Biochemist: The target is bacterial thioredoxin: MTAFVTEIENNQFDQQVLQQTKPVIVDFWAPWCGPCKAMAPAFASLAEAYQNQMIFTKCDVDINTTVAERYGIKSIPTLMIFQGGTPINSITGMVSQSVLEEAIQKALAGEASPAPFIVN

The starting nanobody, numbered sequentially along its chain, is: QLQLVESGGGLVQPGGSLRLSCEASGFSVSYSALGWYRQAPGKQRELVAYISSEGSTNYADSVKGRFTISRDNAKNTVYLQMNSLRPEDTAIYYCAKLLWVGGEPQPSYWGKGTPVTVSS

Structural biologist: None of these binders has been made or tested, so all structures and binding effects are predictions.

Biochemist: What does S28N+S30R do in CDR1?

Structural biologist: Binder Ser28 makes a backbone hydrogen bond to target Glu69, while binder Ser30 has no lasting contact. The pair is computed to be favorable and becomes the current lead. The new Asn28 keeps that bond, adds another and packs against the glutamate. That probably explains the gain, since Arg30 finds no steady partner.

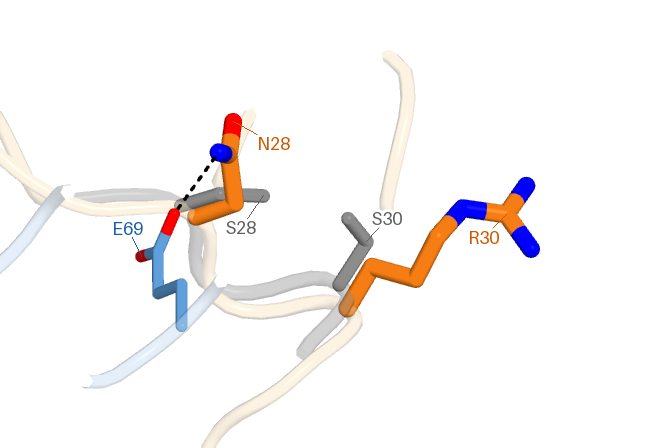
S28N+S30R beside target Glu69, with old side chains gray, new ones orange and target residues blue. Here and below, any dashes link polar atoms that lie close in one sampled model; only those that persist from model to model count as bonds in the text.

Biochemist: And Y31F+S53G?

Structural biologist: In CDR1, Tyr31 rests against target Glu69; in CDR2, Ser53 grazes target Lys74. This mutant is a far poorer predicted binder than the current lead, with no reliable placement. Both edits remove a hydroxyl, but their effects can't be separated.

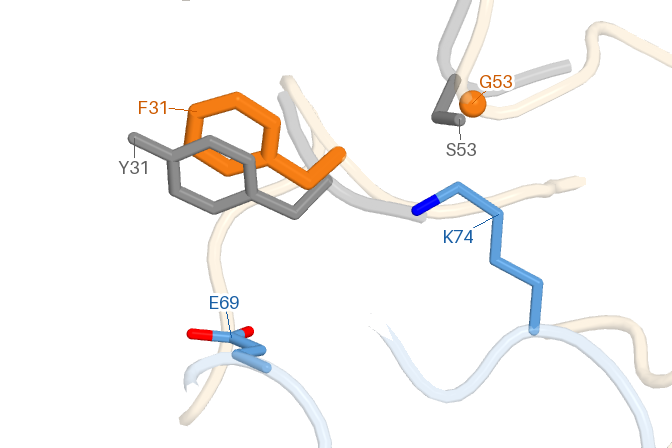
Y31F+S53G overlaid on the lead's pose, with target Glu69 and Lys74.

Biochemist: What about F27Y+Y31N?

Structural biologist: Binder Phe27 and Tyr31 lie against the target's helical Thr65 and Glu69, respectively. The mutant is inferior by the score. Both new side chains only brush Glu69. Binder Ser53 and Glu54 gain a hydrogen bond and a salt bridge to target Lys74, apparently too little to offset the lost aromatic packing.

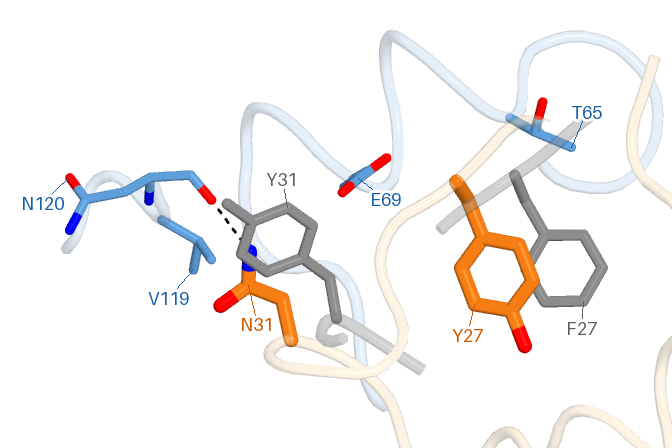
F27Y+Y31N with target Thr65, Glu69, Val119 and Asn120.

Biochemist: How does N28Y+W100N fare?

Structural biologist: Binder Asn28 bonds to target Glu69. In CDR3, Trp100 forms backbone-to-backbone hydrogen bonds with target Lys74 and Ile76 and leans on Ser75 between them. The edits are predicted to destabilize the complex greatly, leaving no dependable pose. Disturbing either anchor could be responsible.

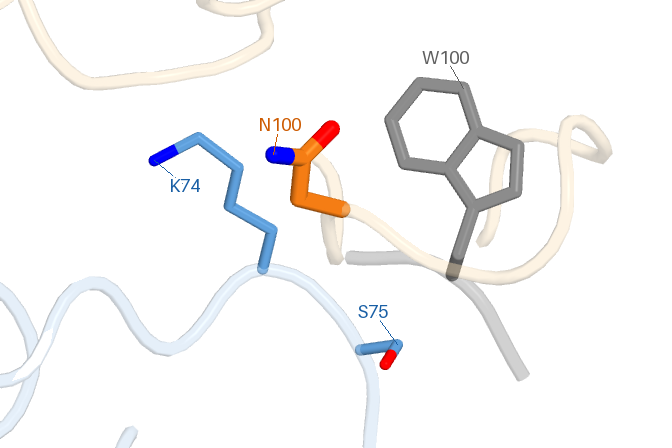
W100N overlaid on the lead's pose, with target Lys74 and Ser75.

Biochemist: And E54Y+W100T?

Structural biologist: Binder Glu54 skims Lys74 in the target loop that Trp100 holds. This pair is computed to be strongly unfavorable, and its contacts are uncertain. Threonine offers the same backbone groups, so perhaps the large indole helps position them, though the CDR2 edit may also matter.

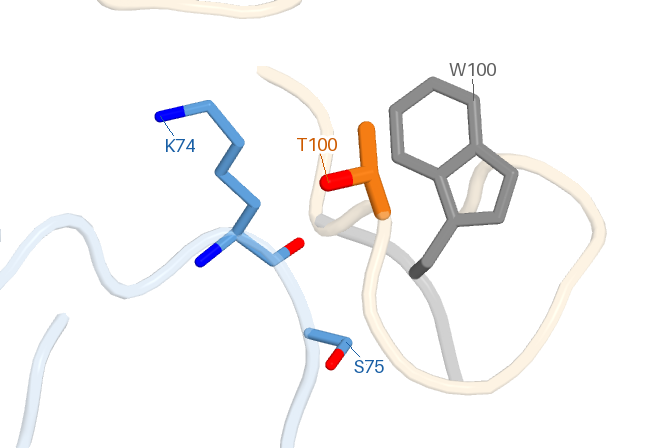
W100T overlaid on the lead's pose, with target Lys74 and Ser75.

Biochemist: What happens with N28T+S52T?

Structural biologist: Binder Asn28 bonds to and packs against target Glu69; CDR2's Ser52 has no regular partner. The mutant is a better predicted binder and becomes the current lead, retaining Arg30. Its Thr28 keeps the hydrogen bonds without the packing, and its Ser53 bonds to target Lys74. The branched threonines may steady their loops, but neither can be credited alone.

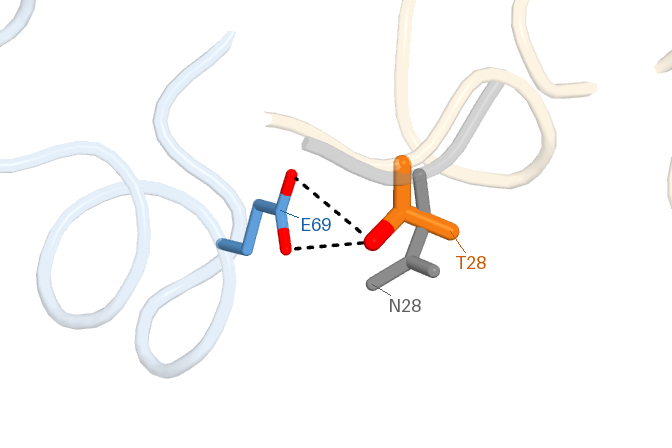
N28T beside target Glu69.

Biochemist: What of G26H+L99D?

Structural biologist: In CDR1, Gly26 makes a backbone hydrogen bond to target Thr65; in CDR3, Leu99 nestles against target Trp32, Lys74 and Ile76. The mutant is far inferior by the score and can't be placed with confidence. Burying a carboxylate among those largely nonpolar surfaces is probably costly, as losing glycine's flexibility may be.

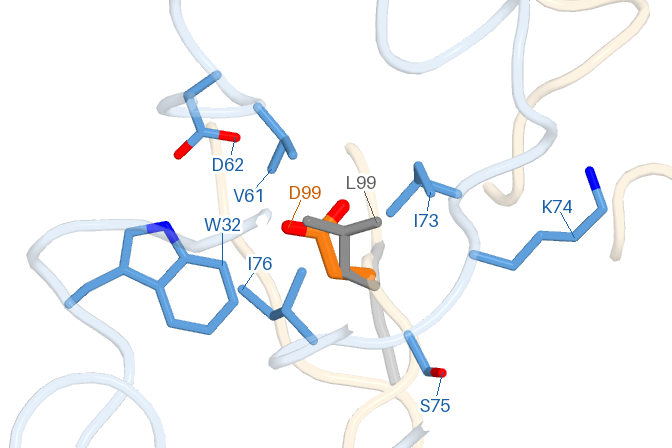
L99D overlaid on the lead's pose, near target Trp32, Lys74 and Ile76.

Biochemist: And S32H+S108G?

Structural biologist: Ser32 in CDR1 lightly touches target Glu69, and Ser108 in CDR3 sits against target Trp32. The pair is predicted to be strongly destabilizing, with no clear bound arrangement. Histidine might crowd its site, while glycine removes a contacting side chain and may loosen CDR3.

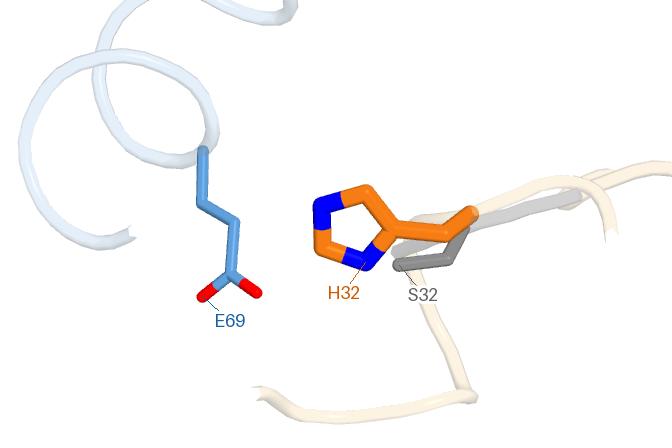
S32H overlaid on the lead's pose, with target Glu69.

Biochemist: What does Y31E+S108R do?

Structural biologist: Binder Tyr31 meets target Glu69, and binder Ser108 meets target Trp32. This is a much poorer predicted binder. Arg108 keeps the tryptophan contact and forms a salt bridge with target Asp62. Binder Lys97, Leu99 and Tyr109 also gain contacts, with target Glu69, Ser75 and Thr65 respectively. However, Glu31 merely grazes target Lys74, and binder residues 26 to 28 lose their backbone bonds and packing to the helix. Repulsion between Glu31 and target Glu69 may displace CDR1, a loss the new contacts don't seem to repay.

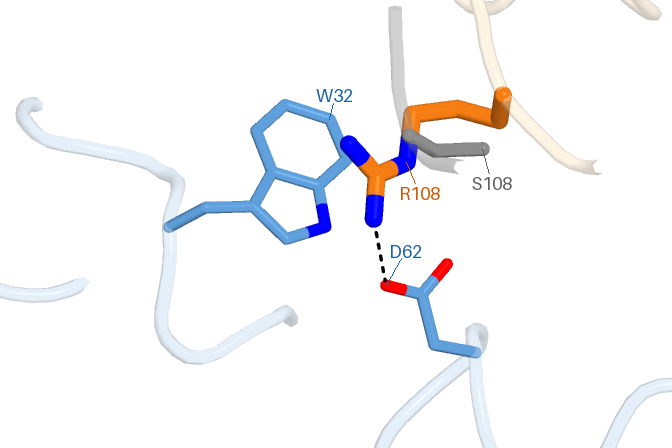
S108R with target Trp32 and Asp62.

Biochemist: How about E54D+S108D?

Structural biologist: Binder Glu54 just reaches target Lys74, while binder Ser108 adjoins target Trp32. The edits are computed to be highly unfavorable, and the pose is unresolved. Asp108 might be repelled by nearby target Asp62.

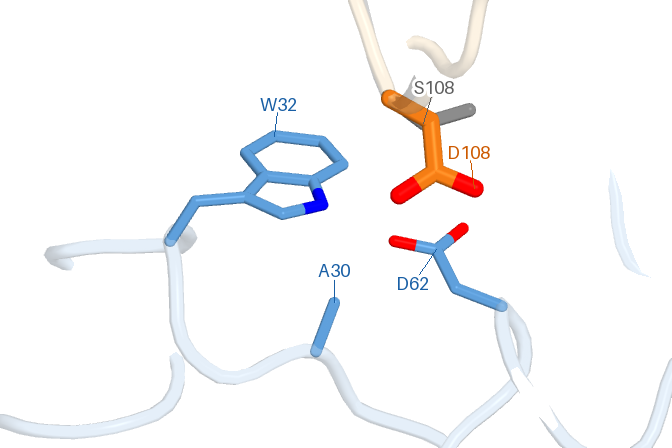
S108D overlaid on the lead's pose, with target Ala30, Trp32 and Asp62.

Biochemist: And G26H+W100N?

Structural biologist: Both original residues make backbone bonds, Gly26 to target Thr65 and Trp100 to target Lys74 and Ile76. By the score, this mutant is far inferior, and it lacks a trustworthy pose. Each edit appears in another poor mutant, but never alone, so either could be at fault.

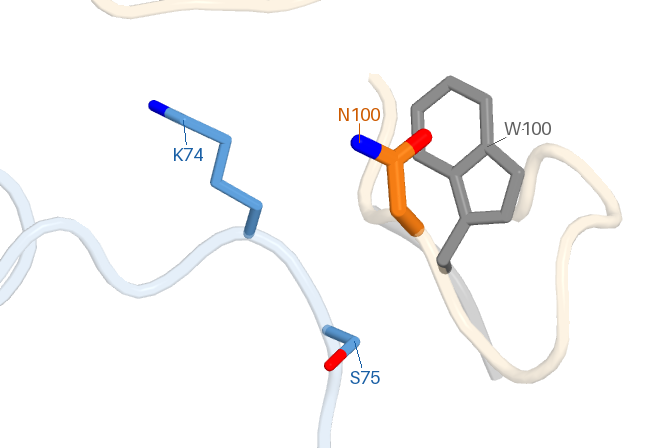
W100N overlaid on the lead's pose, with target Lys74 and Ser75.

Biochemist: What comes of G26A+L99R?

Structural biologist: Binder Gly26 bonds to target Thr65, and binder Leu99 contacts target Trp32, Lys74 and Ile76. The pair is predicted to destabilize the complex severely, with no settled placement. Arginine probably suits leucine's niche poorly, and even alanine might strain a turn built around glycine.

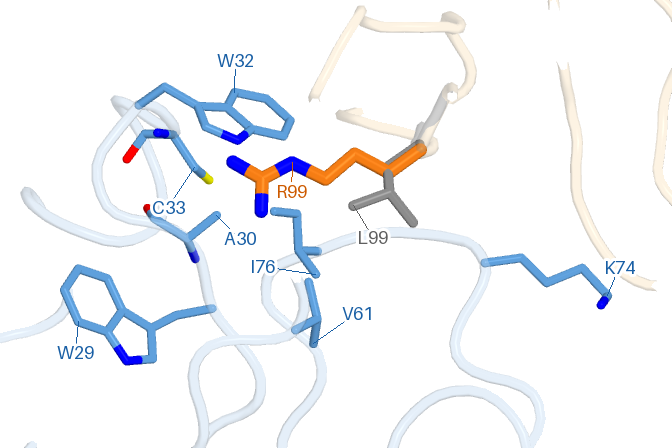
L99R overlaid on the lead's pose, near target Trp32, Lys74 and Ile76.

Biochemist: And Y31N+S108V?

Structural biologist: The tyrosine packs against target Glu69, the serine against target Trp32. The result is a far poorer predicted binder of uncertain orientation. Losing the aromatic ring may hurt again, and branched valine may fit badly where serine sits.

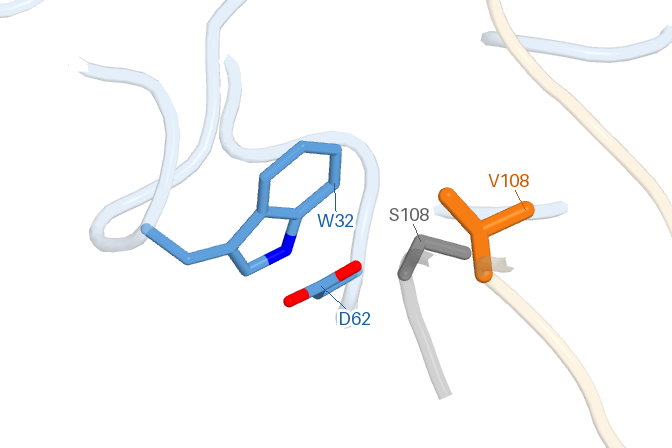
S108V with target Trp32 and Asp62.

Biochemist: How does L99F+V101L compare?

Structural biologist: Binder Leu99 touches target Trp32, Lys74 and Ile76, while binder Val101 covers target Trp32, Cys33, Pro35 and Ile76, at the redox-active site. The pair is computed to be very unfavorable and yields no convincing pose. Both replacements are hydrophobic but larger, which suggests that shape matters here.

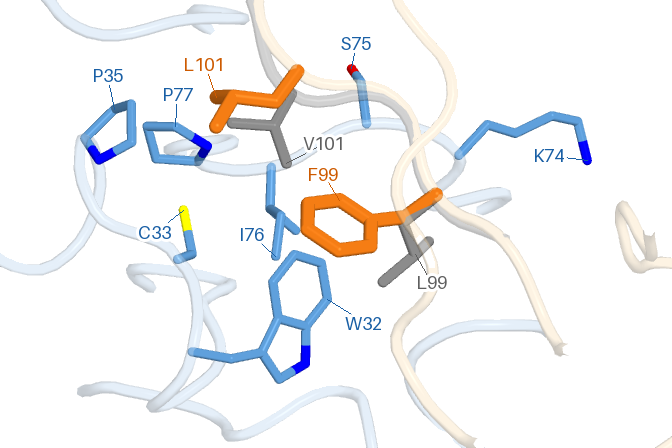
L99F+V101L overlaid on the lead's pose, near target Trp32, Cys33, Pro35 and Ile76.

Biochemist: What about Y31D+L99H?

Structural biologist: Binder Tyr31 lies on target Glu69, and binder Leu99 on the patch around target Trp32. The mutant is greatly inferior by the score, with no reliable contacts to inspect. Plausibly, aspartate repels the glutamate and histidine is too polar for that patch.

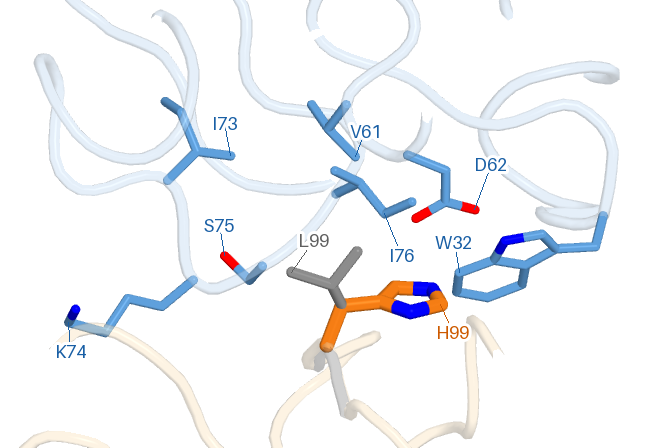
L99H overlaid on the lead's pose, near target Trp32, Lys74 and Ile76.

Biochemist: And S32N+E104R?

Structural biologist: Binder Ser32 hardly reaches target Glu69, and CDR3's Glu104 has no persistent contact. The edits are predicted to stabilize the complex, so both join the current lead. Asn32 hydrogen-bonds to target Glu69, and binder Tyr31 gains packing against target Asn120. The amide's longer reach is a likely reason. Arg104 has no steady partner, though the charge reversal could contribute.

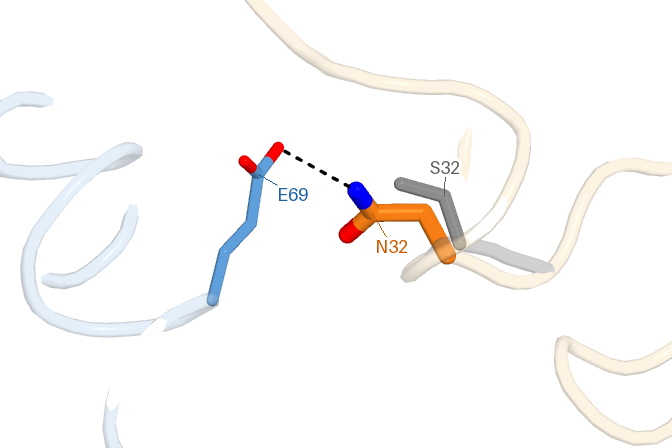
S32N beside target Glu69.

Biochemist: What does L99Q+W100L do?

Structural biologist: Binder Leu99 now rests on target Trp32 and Lys74, while binder Trp100 lines target residues 74 to 76. This is a much poorer predicted binder than the current lead, without a well-defined pose. Added polarity at 99 and the missing indole at 100 may each weaken the packing.

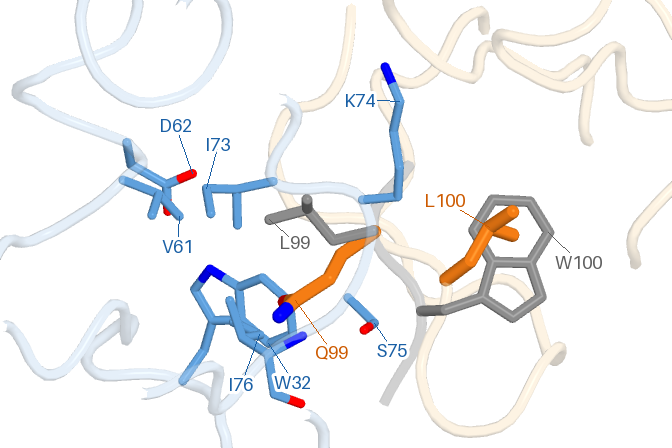
L99Q+W100L overlaid on the lead's pose, near target Trp32, Lys74, Ser75 and Ile76.

Biochemist: Which design ranks highest overall?

Structural biologist: The one carrying S28T+S30R+S32N+S52T+E104R, a far better predicted binder than the start, with a confidently modelled interface: QLQLVESGGGLVQPGGSLRLSCEASGFTVRYNALGWYRQAPGKQRELVAYITSEGSTNYADSVKGRFTISRDNAKNTVYLQMNSLRPEDTAIYYCAKLLWVGGRPQPSYWGKGTPVTVSS

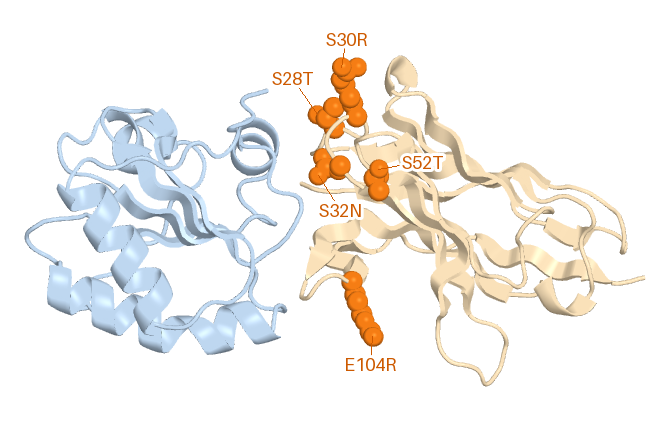
The whole complex, with the target pale blue, the binder pale orange and side chains differing from the start as orange spheres.

Biochemist: So what does this target want from a binder?

Structural biologist: The predictions favor a close-fitting, hydrophobic CDR3 on the target's loops. Binder Leu99, Val101, Gln106 and a small Ser108 gather around target Trp32, while binder Trp100 pairs its backbone with target Lys74 and Ile76. Binder Ser53 adds a hydrogen bond to that lysine.

Along the helix, they favor binder Gly26, Phe27 and framework Leu2 at target Thr65. Target Glu69 is best served by neutral hydrogen-bond donors, Thr28 and Asn32, alongside aromatic Tyr31.

They disfavor mutants with acids at binder positions 31 or 108, polar or charged residues at 99, extra bulk at 99 and 101, smaller residues at 100, or a replacement for Gly26. Because every edit comes paired with another, these single-position preferences remain inferences.